The target is a DUF669 domain-containing protein from Runella.

Target sequence: MKNTIKEINREVTIRDEFGIYQKGNLSGKVYSNDKVTINLKVMDKSFFSLERSNFFDCLIDIRNSLAALNWIILCNGARKDVYPSGMGRQMNKGLMAYQLTFGQAVAASDLVDIFQECPEENIASPELQKVYFEEWFESF

Starting minibinder sequence: MTEKEEMEIIEKRMDELIAILSKYPESDETEETKELRKELTRLDFILPFPGPEGKERAEKYVKKLQ

All structures and binding outcomes described here are computed predictions, and none is a measurement.

Is F45L, in the binder's second helix, bad news for binding? Yes, predicted binding suffers badly. The binder's F45 nestles among target residues P84, S85, Y98, V106, F133, W136 and F137, whereas the leucine candidate cannot be placed on the target with confidence. Leucine is hydrophobic too, so this largely aromatic pocket probably needs the size and flat face of a ring. The starting sequence remains the working design.

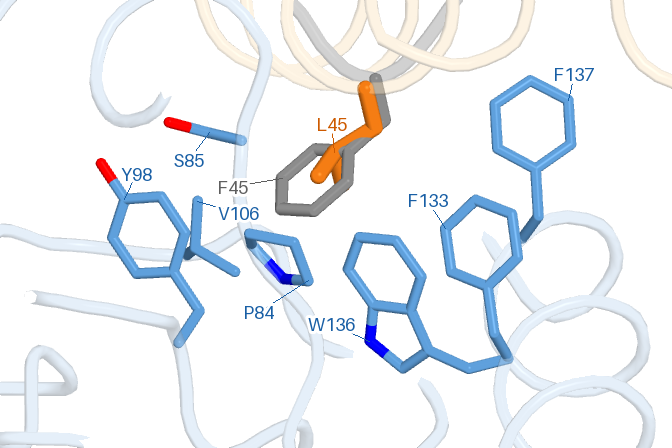
F45L, with the old side chain gray, the new one orange, and target residues including Y98, F133, W136 and F137 blue. The close-ups each come from a single predicted structure, whose polar contacts are dashed; the text counts only contacts that most of the models share.

Does F49W, in the loop after that helix, improve or worsen binding? It improves it, according to the model. Phenylalanine touches target Y83 and F133; tryptophan keeps F133 and reaches E134 and F137, while binder F45 picks up Y83. The larger ring plausibly covers more of the target helix. This candidate becomes the working design.

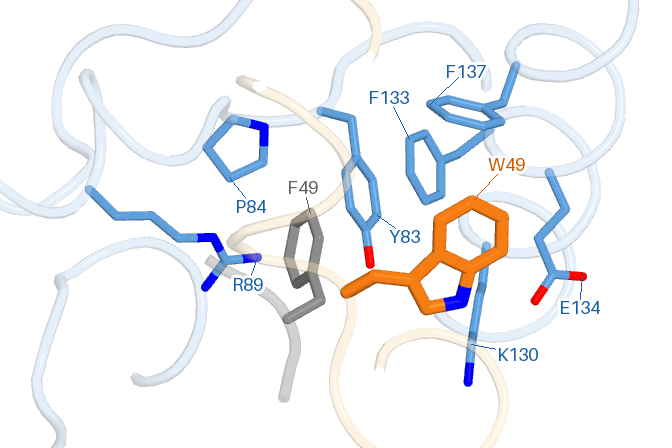
F49W beside target Y83, F133, E134 and F137.

Does T41Y reduce the binder's affinity for the target? Yes, predicted affinity falls sharply. From the second helix, T41 fits against target A105, V106, W136 and F140 and hydrogen-bonds to the V106 backbone. With tyrosine, no reliable bound arrangement emerges. A site that suits a short hydroxyl-bearing side chain likely has no room for a phenol ring.

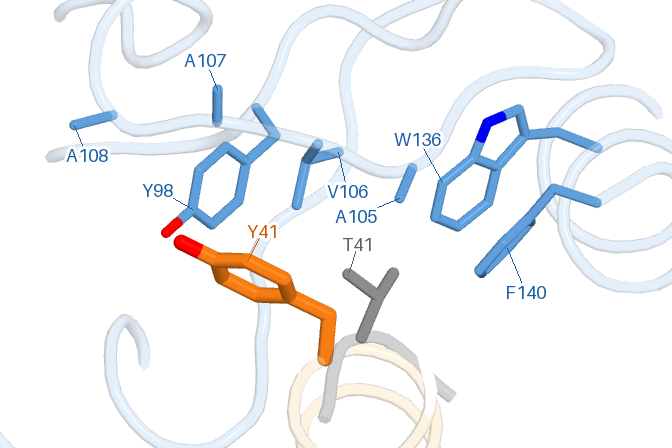
T41Y among target A105, V106, W136 and F140.

Does D44H, also in the second helix, spell trouble for binding? Yes, modelled binding suffers greatly. Aspartate hydrogen-bonds to target S85 and to the backbone of G86 and M87. Histidine retains backbone-to-backbone bonding and contact with M87, but loses those side-chain bonds. Nearby contacts rearrange: binder L47 gains a backbone bond to target M87, for instance, while binder I46 leaves target F137. A compact carboxylate probably suits the exposed backbone amides at the start of this target helix much better than a bulky ring.

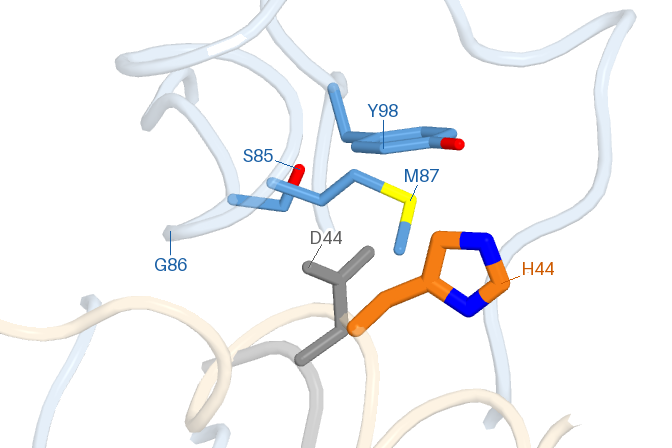
D44H next to target S85, G86, M87 and Y98.

Can you tell whether R37S improves or worsens binding? It worsens it in the prediction. This second-helix position lies at the edge of the interface, where arginine and serine alike only graze target A105. The contacts do not explain the loss.

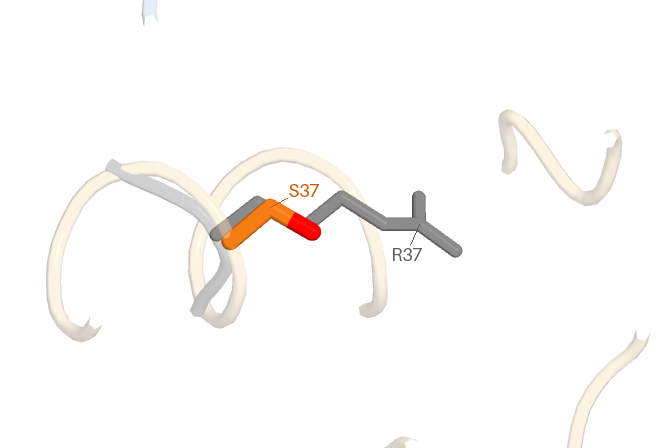
R37S, with no target residue near enough to be drawn.

Does M14R, in the binder's first helix, lower affinity? Yes, computed affinity drops a long way. M14 rests against target M87, which arginine hardly reaches. The binder also shifts, and its D44 loses the side-chain bond to the target G86 backbone. Placing a charge at a nonpolar methionine pairing seems to unsettle neighbouring interactions as well.

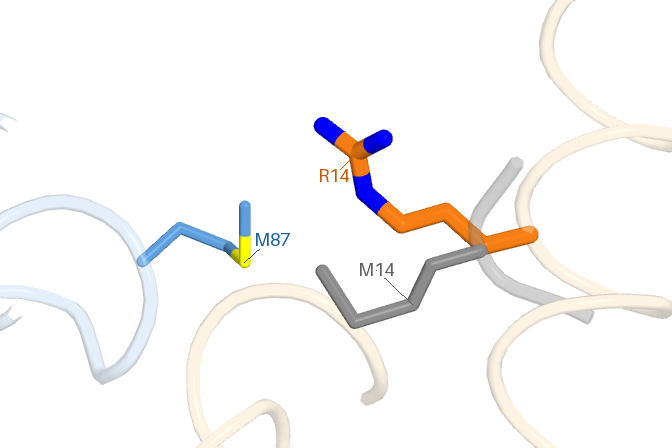
M14R opposite target M87.

Is D44N bad news for binding? Yes, binding is expected to suffer. Asparagine preserves the hydrogen bonds to target S85 and the M87 backbone, but lacks aspartate's side-chain bond to the G86 backbone. The two residues are almost the same shape, which suggests that the charge or the second acceptor oxygen matters. The setback is smaller than with histidine, consistent with more of the network surviving.

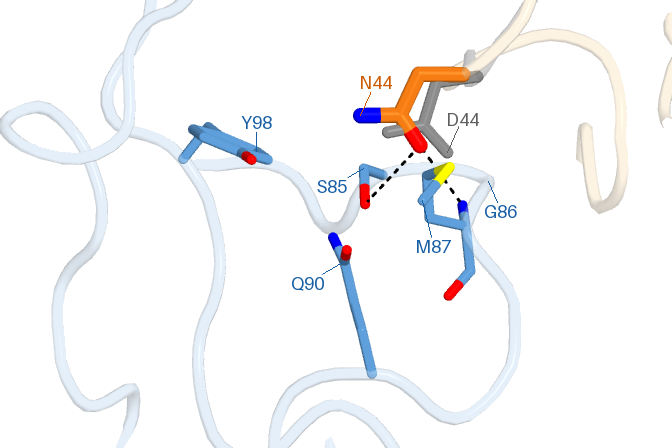
D44N with target S85, G86, M87, Q90 and Y98.

Does F45W strengthen or weaken binding? It weakens predicted binding severely. In the working design, F45 is enclosed by target residues including Y83, Y98, L100, F133, W136 and F137; with tryptophan, the model finds no convincing complex. Taken with leucine, this suggests that neither hydrophobicity nor aromaticity is enough, and that the fused rings are too large for the pocket.

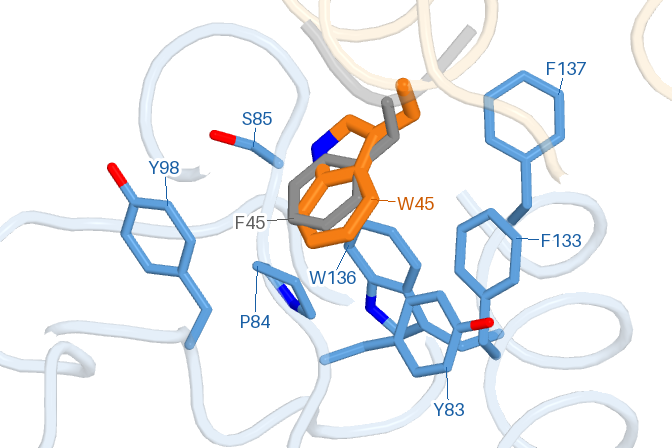
F45W amid target Y83, Y98, F133, W136 and F137.

Does D44S reduce affinity? Yes, the model has it falling. Serine keeps only the backbone-to-backbone bond with target G86, giving up aspartate's side-chain bonds to S85, G86 and M87. Its side chain is presumably too short to bridge them, and it carries no charge.

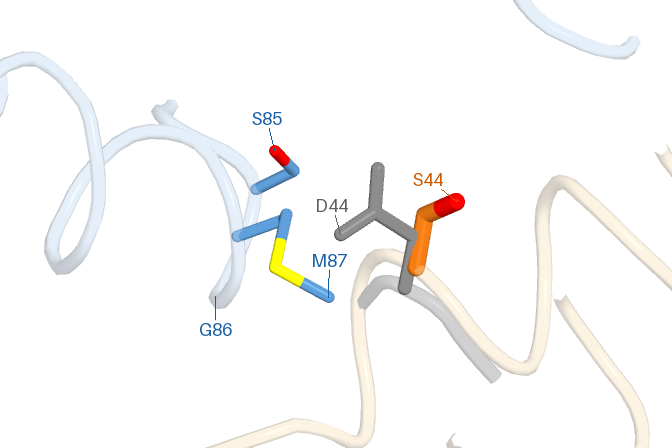
D44S alongside target S85, G86 and M87.

Does R37W bode ill for binding? Yes, computed binding suffers. Tryptophan, like arginine, merely brushes target A105, so again the contacts offer no explanation. Since a small and a large replacement both lose ground, arginine may contribute through its charge or by stabilising the binder's own helix.

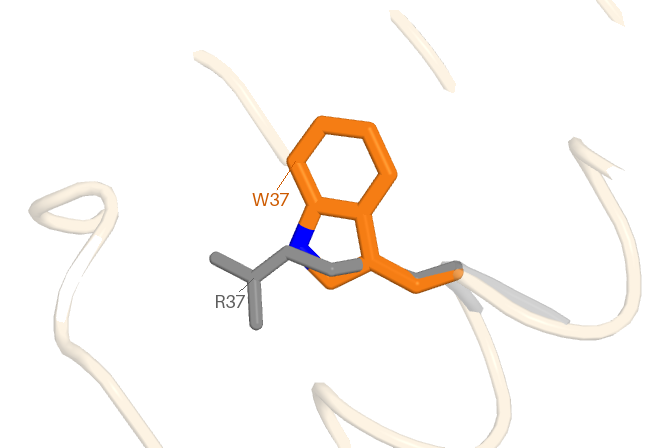
R37W, with no target residue close enough to appear.

Can you tell whether R42V helps or harms binding? It harms it greatly in the model. From the second helix, R42 lies against target F137 and F140 and hydrogen-bonds to the F140 backbone. Valine still touches both residues but cannot make that bond, and binder T41 loses its own bond to target V106. Arginine's long stem and polar tip appear to hold this stretch in position.

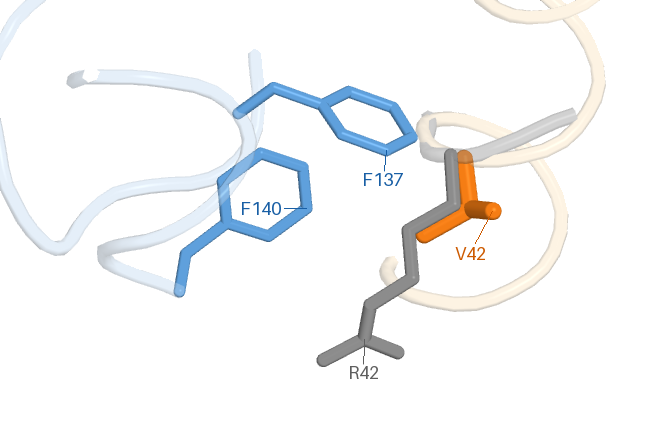
R42V facing target F137 and F140.

Does P48D, in the binder's loop, reduce affinity? No, it raises predicted affinity. Proline contacts target S85, G86 and R89, while aspartate contacts only R89. Around it, binder L47 now meets target G86, and binder P50 gains contact with target Y83 and a backbone hydrogen bond to K130. A negative charge near R89 may help, as may freeing the loop from proline's constraint. P48D joins F49W in the working design.

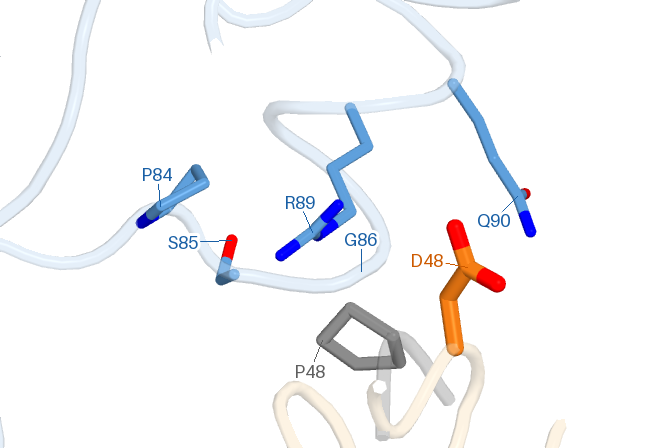
P48D near target S85, G86, R89 and Q90.

Is F45Y bad news for binding? No, the prediction is about neutral. Tyrosine keeps phenylalanine's contacts with target P84, S85, F133, W136 and F137, and trades Y98 and V106 for Y83, hydrogen-bonding to its backbone. Binder D48 also forms a salt bridge with target R89. The pocket seems to accept either six-membered ring, but the new bonds bring no clear gain, and the working design keeps F45.

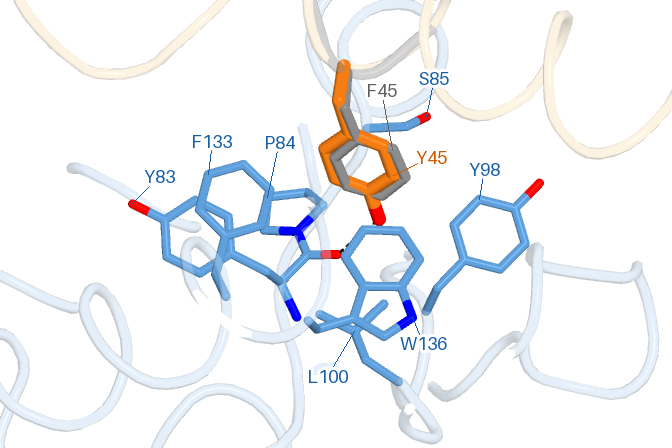
F45Y among target Y83, P84, S85, F133 and W136.

With D48 now in place, does D44S improve or worsen binding? It again worsens modelled binding. Aspartate's bonds to target S85, G86 and M87 shrink to the backbone link with G86, and binder D48 moves from target R89 to Q90. The new aspartate in the loop apparently cannot stand in for D44.

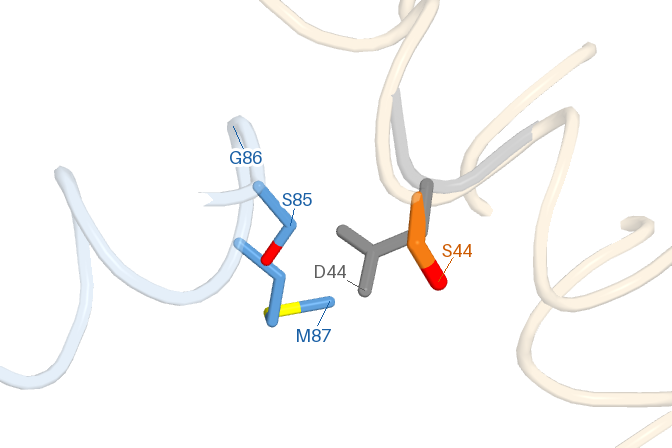
D44S in the D48-containing binder, with target S85, G86 and M87.

Does K38R, in the second helix, lower affinity? No, it leaves expected affinity about as it is. Lysine and arginine both lean against target F140, and a long, positively charged side chain of either kind seems to serve. The working design retains K38.

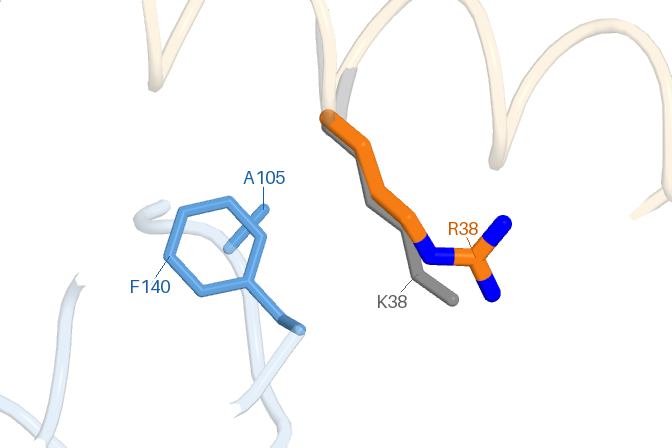
K38R beside target A105 and F140.

Does D48Q spell trouble for binding? Yes, predicted binding suffers. Glutamine touches target G86 in place of R89, and binder P50 loses its contacts with target Y83 and K130, including the hydrogen bond. Removing proline therefore seems insufficient to produce the favourable loop arrangement; aspartate's charge or shorter length probably matters. D48 stays.

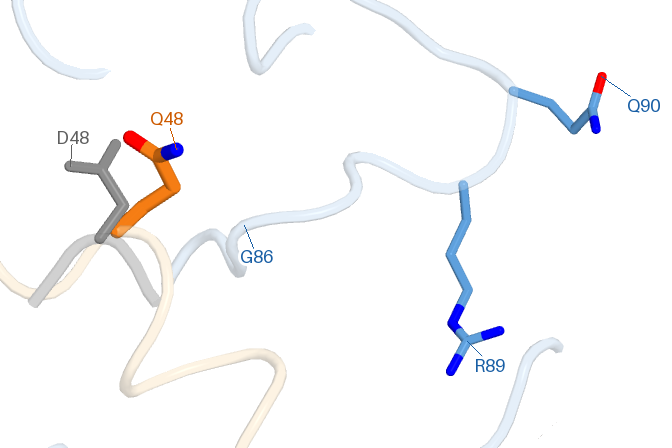
D48Q near target G86, R89 and Q90.

The best design overall carries P48D and F49W. It is predicted to bind far better than the starting sequence, and its interface is modelled with confidence.

Final sequence: MTEKEEMEIIEKRMDELIAILSKYPESDETEETKELRKELTRLDFILDWPGPEGKERAEKYVKKLQ

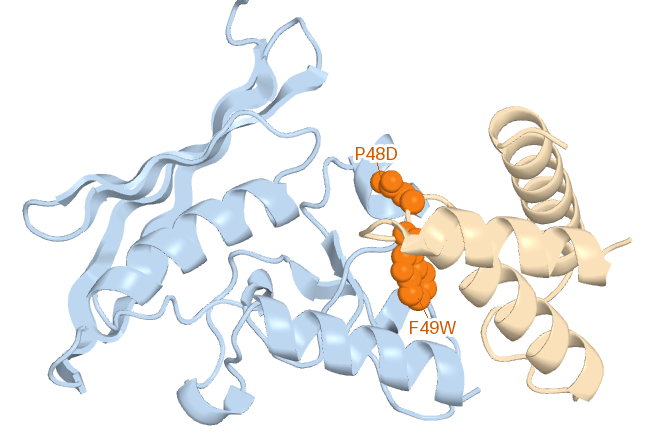
The final complex, with the target pale blue, the binder pale orange, and the side chains changed by P48D and F49W as orange spheres.

Against this target, the predictions favour a binder whose second helix presents closely fitted side chains. Position 45 needs a six-membered aromatic ring, phenylalanine or tyrosine, for the pocket lined by target P84, F133, W136 and F137. Position 44 does best with aspartate, bonded to target S85 and the backbone of G86 and M87. A compact threonine at 41 and an arginine at 42 combine nonpolar contact with hydrogen bonds to the target backbone, while the first helix supplies M14 against target M87.

In the binder's loop, where both gains arise, the predictions favour aspartate at 48 beside target R89 and tryptophan at 49 across target F133 and F137. Binder position 38 accepts lysine or arginine, and R37 is worth keeping although its role is unclear. The changes to avoid are leucine or tryptophan at 45, a bulky ring at 41, arginine at 14, valine at 42, and uncharged replacements for the aspartates at 44 and 48.